# Swaps in a minibinder against 3-isopropylmalate dehydratase

Target, 3-isopropylmalate dehydratase: MSAIQNQNPEIREVRGRALPLPSNDIDTDQIIPARYLKAITFDDLGNHAFRDQRFAADGSPKDHPFNDQRYAGASILVVNKNFGCGSSREHAPQSLLRFGIRAIIGESFAEIFADNCTTIGMPTATASKEDIENLMSVIRENPALDLELDIENNEARYLDFSIPVTQKESARTVLSQGTWDSVSLLLKNREKTDETARALPYLNHFR

Starting binder: SPLTPEEKALLARVKELRKELRRPGITKEEKLDALQQLEDIYGKVGDMELRAITLVLIAYQKIRIAEAQ

In silico complex, binder last:
């Protein structure tokens, strides 16, 4: 997160390959098991995303989309209903972000989870059940396909196809304006304040 | 090179069919018909990637129609 001070915090679109994760009611315990919240630093949090569904007790990999090489490097997660339900855990969006996810498109999200995603610059966008099913099927059959989530215009696109999405309006505003990032906002405000202070003598001069 | 009249007509039909897919109140059967027309056009113009994607959408639309019966 510290390197984001040199990046454009305005999130108007997210483009990338997508990863389908089917099932309703994927909760924060599945996303990041509670045992990783107390005992570890955040450095490797991404490696523990969906840990219990991805690895057996002996550490061998299980069949899970996060382990599937077809989706390696995907940055857009596609889900069904009520993603991020259960206990409030800011570590759940963080684990997804550190794994490489930059945006999530789903049928619905637990409100607190979606709010936590917004605070770290991760859009969550809602689409209909039919559109999600179509999108998952297309990704599954065509894992190299680029998907574009347009935050400003509330749509997801792949090739010539377009899916309407919805977002909490306050989240869409802070993402597109970059005000989700409190460090960048503080730097912007200092620059604006300094410019205003310099401008005042010029205005008085012209009187 | 310039687009032929046939190519312009096919492009116009694609735009209309994509708009039809999002029309409020479109039925499952109307969606299937629009997708099938798109698949035919993509095959004629040789866009095999769009054709393949459209075939996936057709398959799932047929499943939806069957499940509704």
């Amino acid at each position: 997160m510290s390197a984001i001070q040199n990046q454009n915090p305005e999130i108007r679109e997210v483009r990338g390959r997508a990863l389908p994760l089917p099932s309703n009611d994927i909760d924060t315990d599945q996303i990041i098991p509670a045992r990783y919240l107390k005992a570890i630093t955040f450095d490797d949090l991404g490696n523990h995303a969906f840990r219990d569904q991805r690895f057996a007790a002996d550490g061998s990999p299980k069949d899970h989309p996060f382990n599937d090489q077809r989706y390696a490097g995907a940055s857009i997660l596609v889900v069904n209903k009520n993603f991020g339900c259960g206990s409030s855990r800011e570590h759940a969006p963080q684990s997804l972000l550190r794994f490489g996810i930059r945006a999530i498109i789903g049928e619905s999200f637990a409100e607190i989870f979606a709010d936590n995603c917004t605070t770290i610059g991760m859009p969550t966008a809602t689409a209909s059940k039919e559109d999600i099913e179509n999108l998952m099927s297309v990704i599954r059959e065509n894992p190299a396909l680029d998907l574009e989530l347009d935050i400003e215009n509330n749509e997801a696109r792949y090739l010539d196809f377009s899916i309407p999405v919805t977002q909490k309006e306050s989240a869409r505003t802070v993402l597109s304006q970059g005000t989700w990032d409190s460090v960048s906002l503080l730097l912007k405000n200092r620059e604006k304040t300094d410019e205003t202070a310099r401008a005042l003598p010029y205005l008085n001069h012209f009187r | 090179s310039p687009l032929t009249p046939e190519e312009k007509a096919l492009l116009a039909r694609v735009k209309e069919l994509r708009k039809e897919l999002r029309r409020p109140g479109i039925t499952k059967e109307e969606k299937l018909d629009a997708l099938q027309q798109l698949e035919d056009i993509y095959g004629k113009v040789g866009d095999m990637e769009l054709r393949a994607i459209t075939l996936v959408l057709i398959a799932y639309q047929k499943i939806r129609i069957a499940e509704a019966q």

None of these binders has been made or assayed, so all structures and binding effects are predictions.

## Step 1: glutamine in place of Asp47, methionine in place of Tyr60

The binder's Asp47 sits in a loop with no lasting target contact, while Tyr60, on helix 3, rests against target Ser137. The pair is predicted to strengthen binding greatly and becomes the current lead.

Gln47 also stays free, but Met60 reaches target Glu133 as well as Ser137. A flexible chain may fit this helical surface better than a ring, though either swap could contribute.

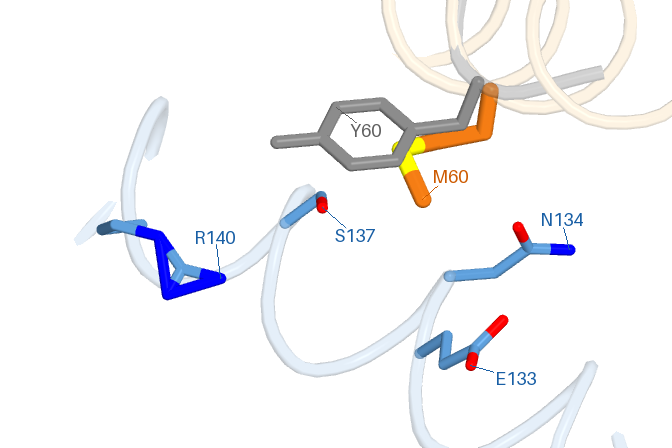
Methionine (orange) in place of Tyr60 (gray), with target Glu133, Asn134, Ser137 and Arg140 (blue). Here and below, any dashes link polar atoms that lie close in one sampled model; the text goes by what most predictions agree on, which may be fewer bonds.

## Step 2: asparagine in place of Leu50

Leu50, on helix 3, lies against target Leu159, Asp160 and Phe161. The variant is predicted to bind better, and the swap is kept.

Asn50 hydrogen-bonds to the backbone and side chain of target Asp160, and binder Tyr42 also bonds to that aspartate. These polar partners probably suit it better than leucine, outweighing the salt bridges lost by binder Arg18 and Arg22.

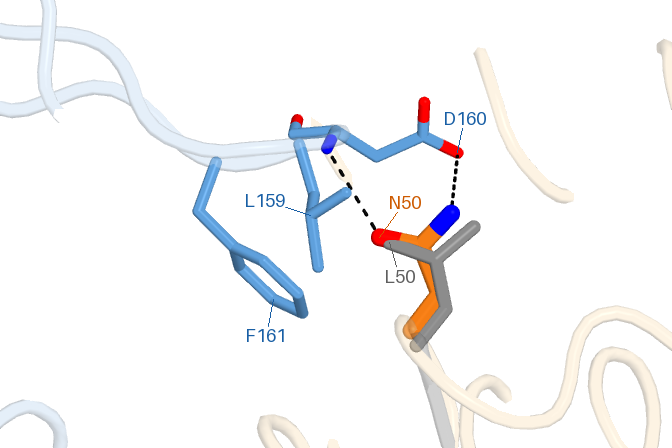
Asparagine in place of Leu50, with target Leu159, Asp160 and Phe161.

## Step 3: arginine in place of Asn50, phenylalanine in place of Val56

Asn50 holds target Asp160, and Val56, further along helix 3, nestles among target Ser137, Val138 and Glu141. By the score this variant is far inferior, so the current lead stands.

Arg50 trades the hydrogen bonds for a salt bridge to Asp160. Phe56 and binder Leu57 both lose target Val138. Either larger side chain may hinder close packing.

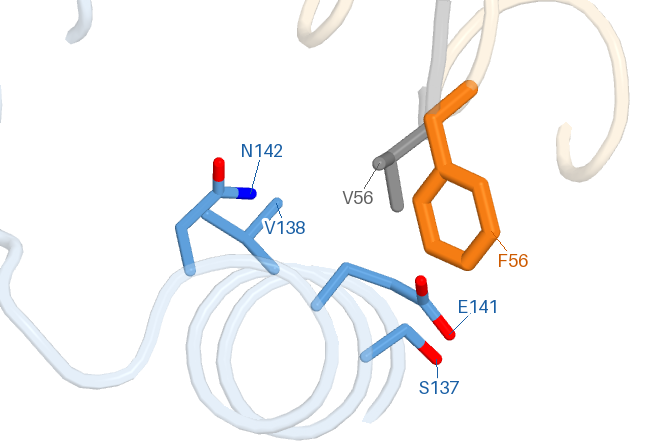
Phenylalanine in place of Val56, with target Ser137, Val138, Glu141 and Asn142.

## Step 4: tyrosine in place of Val56, histidine in place of Arg64

Val56 meets the target helix around Val138. Arg64, late in helix 3, hydrogen-bonds to target Asn134 and the Glu130 backbone and pairs with Glu133. Binding is predicted to weaken sharply, and both swaps are dropped.

The complex is too uncertain to assign contacts. Tyrosine may crowd valine's site, and histidine lacks arginine's reach and dependable charge.

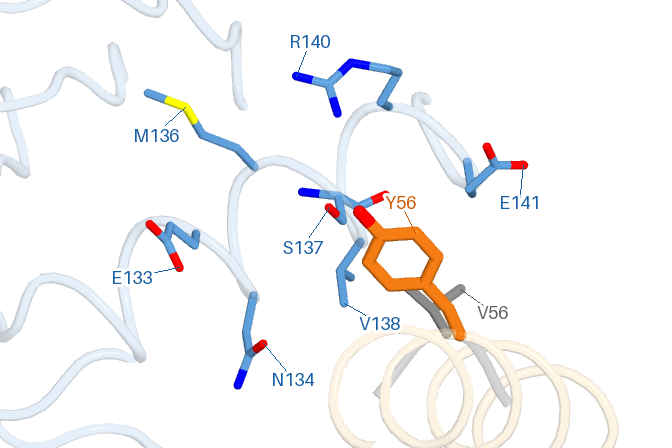
Tyrosine in place of Val56, overlaid on the earlier pose, with target residues including Ser137, Val138 and Glu141.

## Step 5: isoleucine in place of Leu38, alanine in place of Arg64

Leu38, on helix 2, grazes target Phe161, while Arg64 engages target Glu130, Glu133 and Asn134. The result is predicted to bind much worse and is set aside.

The binder shifts, leaving Ile38 without a stable partner and Ala64 brushing target Ser170. Binder Tyr42 and Glu49 release target Asp160 and Leu159. Either the missing arginine or isoleucine's branching near the backbone could cause the movement.

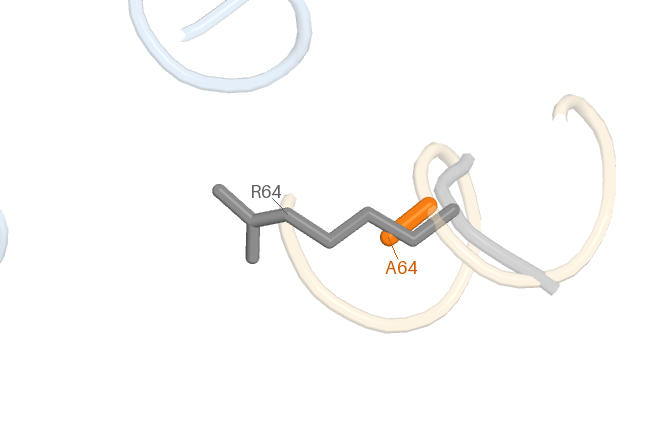
Alanine in place of Arg64, with the old binder overlaid on the new pose and no target residue near enough to draw.

## Step 6: arginine in place of Met60, alanine in place of Gln61

Met60 lies on target Glu133 and Ser137, and neighboring Gln61 just reaches target Glu130. Predicted binding is essentially unchanged, and the current lead stays.

Arg60 forms a salt bridge with Glu133 and touches target Asn134 and Ser137, while Ala61 makes no lasting contact. Binder Arg64 adds a salt bridge to Glu130. The cost of pulling these charges from water may cancel their attraction.

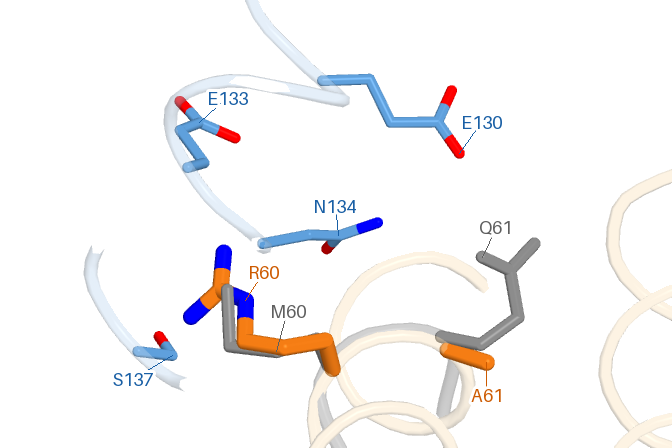
Arginine in place of Met60 and alanine in place of Gln61, with target Glu130, Glu133, Asn134 and Ser137.

## Step 7: alanine in place of Val14 and of Ile53

Val14, on helix 1, skims target Asp160. Ile53, on helix 3, presses into target Val138, Asn142, Leu145, Tyr158, Leu159 and Phe161. The double swap is superior by the score and becomes the current lead.

Ala14 sits clear, and Ala53 only brushes the largely hydrophobic patch. However, binder Arg18 regains its salt bridge to Asp160 and meets Phe161, and Arg22 pairs again with target Asp131. Smaller side chains may let helix 1 settle more favorably, but neither swap is tested alone.

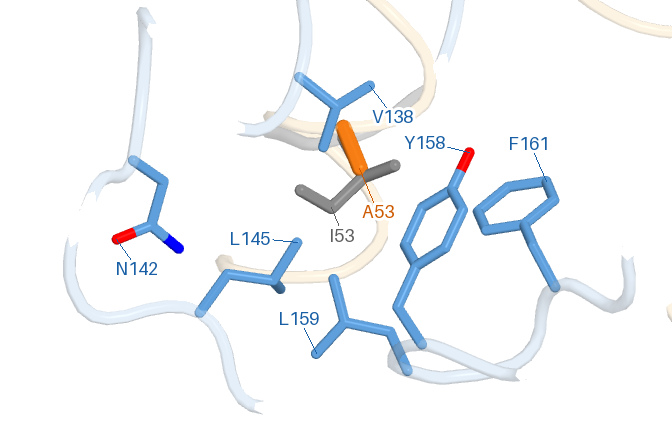
Alanine in place of Ile53, with target Val138, Asn142, Leu145, Tyr158, Leu159 and Phe161.

## Step 8: asparagine in place of Arg18, tyrosine in place of Arg64

Arg18 grips target Asp160 and leans on Phe161, and Arg64 pairs with target Glu130 and Glu133. These swaps are predicted to weaken binding severely, and neither is kept.

No reliable placement of the binder emerges. Removing positive charge opposite both acidic sites is a plausible cause.

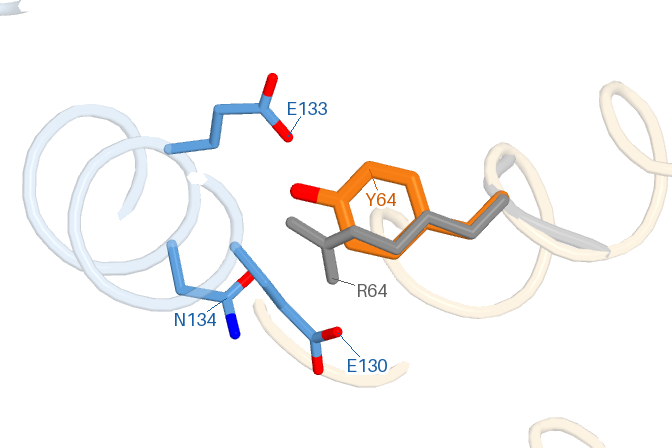
Tyrosine in place of Arg64, overlaid on the earlier pose, with target Glu130, Glu133 and Asn134.

## Step 9: tyrosine in place of Arg22

From helix 1, Arg22 pairs with target Asp131, hydrogen-bonds to the Ser162 backbone and touches Pro164. With tyrosine, the design is predicted to bind far worse, so arginine stays.

The binder moves, Tyr22 lands on target Ile112, and binder Tyr42 and Met60 lose target Asp160 and Glu133. This single swap suggests that Arg22's polar contacts help position the whole binder.

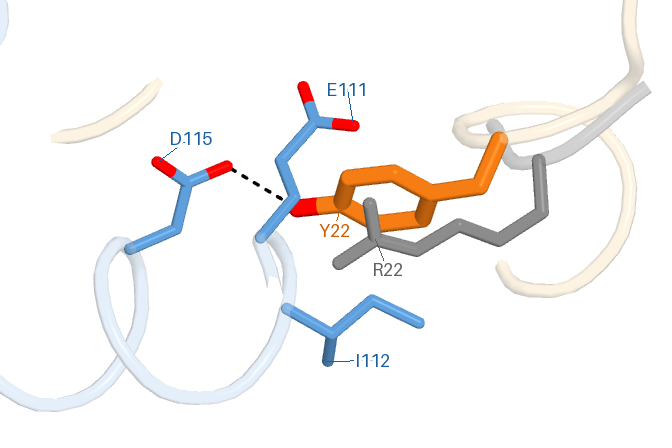
Tyrosine in place of Arg22, with the old binder overlaid on the new pose beside target Glu111, Ile112 and Asp115.

## Step 10: valine in place of Leu21

Leu21, on helix 1, makes only glancing contact with target Phe161. The variant is about level by the score and is not adopted.

Val21 falls short of the target, and binder Arg22 loses its bond to target Ser162. Binder Leu38 now rests on Phe161, which may compensate.

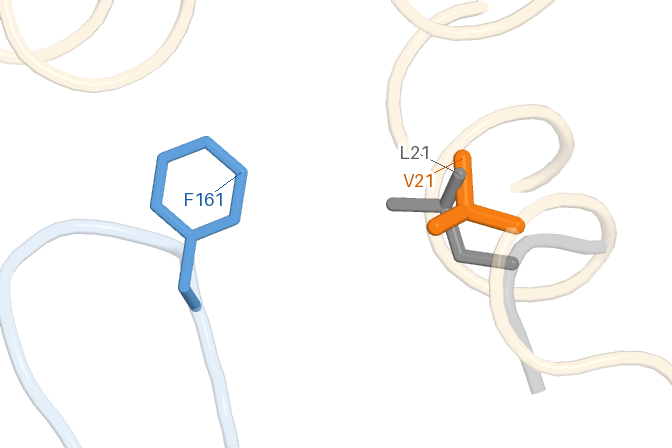
Valine in place of Leu21, with target Phe161.

## Step 11: histidine in place of Arg18, tyrosine in place of Leu57

Arg18 contacts target Asp160 and Phe161, while Leu57, on helix 3, sits against target Asn134 and Phe161. Much weaker binding is predicted, leaving the current lead unchanged.

The binder's position is unresolved. Histidine probably cannot replace arginine's salt bridge, and tyrosine may be too large for leucine's site.

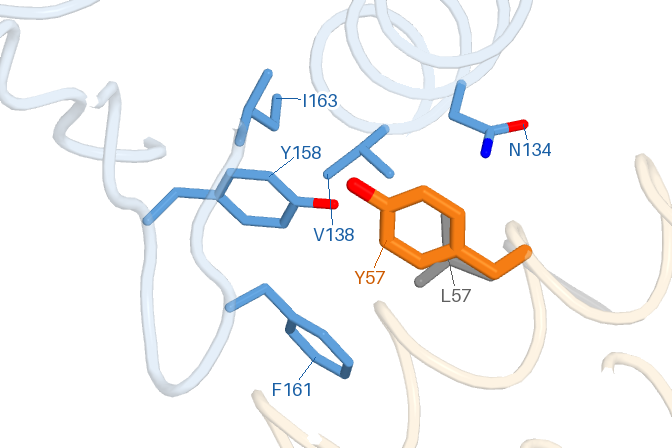
Tyrosine in place of Leu57, overlaid on the earlier pose, with target Asn134, Val138, Tyr158, Phe161 and Ile163.

## Step 12: alanine in place of Arg64

Arg64 makes salt bridges to target Glu130 and Glu133 and a hydrogen bond to Asn134. Predicted binding stays about the same, and the current lead keeps arginine.

Ala64 gives up those contacts, while binder Leu57 gains target Val138 and Met60 gains Asn134, perhaps offsetting the loss. This casts suspicion on Ile38 in step 5, although the binder may have depended more on Arg64 before step 7.

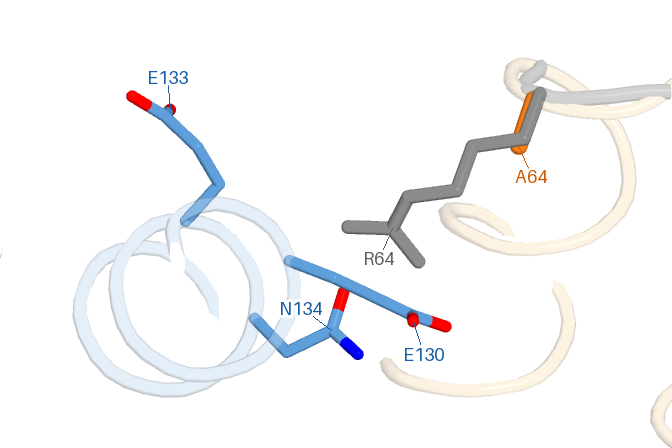
Alanine in place of Arg64, with target Glu130, Glu133 and Asn134.

## Step 13: aspartate in place of Leu21, leucine in place of Arg22

Leu21 grazes target Phe161, and Arg22 spans target Asp131, Ser162 and Pro164. The pair is far inferior by the score and is discarded.

In the altered pose, Asp21 has no stable partner, Leu22 scarcely reaches Pro164, and binder Tyr42 leaves target Asp160. Losing Arg22 could suffice, as in step 9, though an acid near this acidic surface may also hurt.

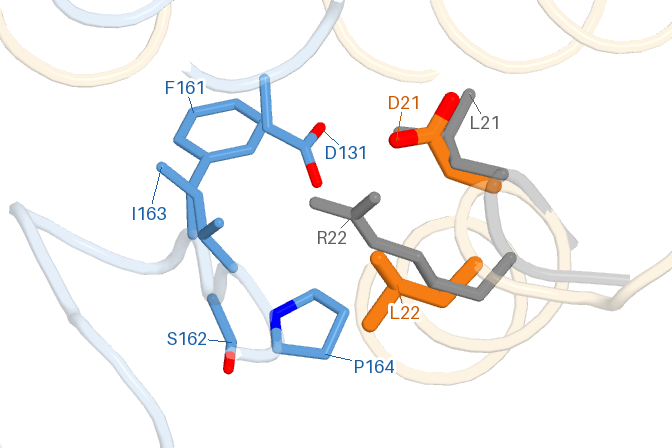
Aspartate in place of Leu21 and leucine in place of Arg22, with target Asp131, Phe161, Ser162, Ile163 and Pro164.

## Step 14: tyrosine in place of Arg18, isoleucine in place of Glu49

Arg18 bonds to Asp160 in a target loop, and Glu49, early in helix 3, lies against that loop's Leu159. The variant is predicted to bind much worse and is not carried forward.

Its pose is too doubtful to interpret. Every variant lacking Arg18 behaves this way, suggesting that this arginine is an anchor, though each carries a second swap.

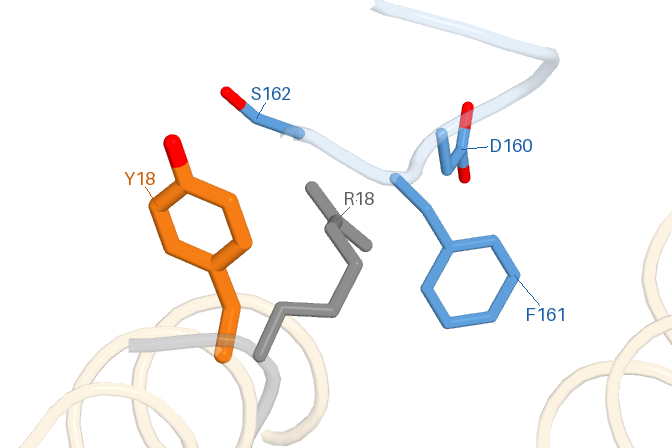
Tyrosine in place of Arg18, overlaid on the earlier pose, with target Asp160, Phe161 and Ser162.

## Step 15: arginine in place of Asn50, glutamine in place of Leu57

Asn50 hydrogen-bonds to target Asp160, and Leu57 touches target Asn134 and Phe161. Together the swaps are predicted to weaken binding, so the current lead holds.

Arg50 again replaces the hydrogen bonds with a salt bridge. Gln57 keeps leucine's contacts and adds a hydrogen bond to target Tyr158. The gains may not repay the loss of Asn50's bonds or the burial of an amide beside Phe161.

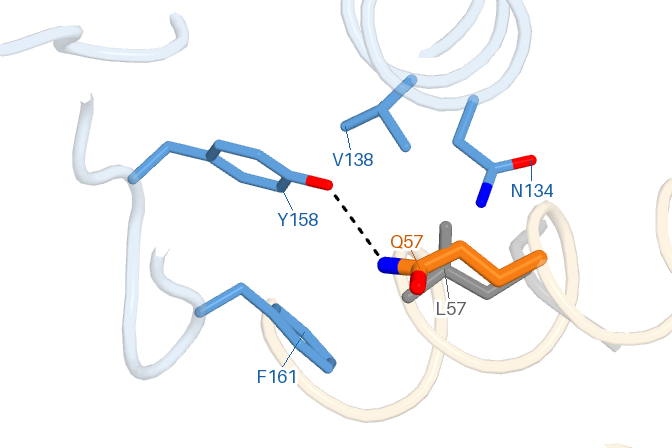
Glutamine in place of Leu57, with target Asn134, Val138, Tyr158 and Phe161.

## The final design and what the predictions favor

The best design comes from step 7 and carries Ala14, Gln47, Asn50, Ala53 and Met60. It is predicted to bind far better than the start, with a confidently modelled interface.

Final binder: SPLTPEEKALLARAKELRKELRRPGITKEEKLDALQQLEDIYGKVGQMENRAATLVLIAMQKIRIAEAQ

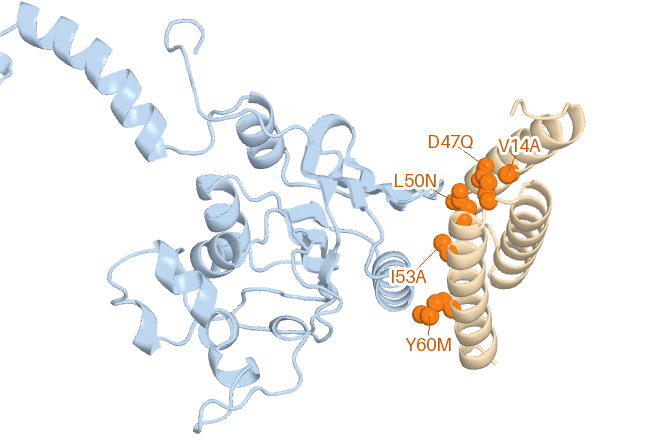
The final complex, with the target pale blue, the binder pale orange and side chains that differ from the start as orange spheres.

The predictions favor polar partners around target Asp160: binder Arg18 for charge, with Tyr42 and Asn50 for hydrogen bonds. They also favor arginine at binder position 22, reaching target Asp131 and the Ser162 backbone.

Along binder helix 3, they favor modest side chains (Ala53, Val56, Leu57) near target Val138 and Phe161, and a long flexible one at position 60. Binder Leu21 tolerates valine, and Arg64, despite its salt bridges, tolerates alanine in the final design.

The clearest thing to avoid in the binder is replacing Arg22. Paired swaps also argue, less directly, against losing Arg18 and against aromatic rings at 56 or 57, arginine at 50 and isoleucine at 38.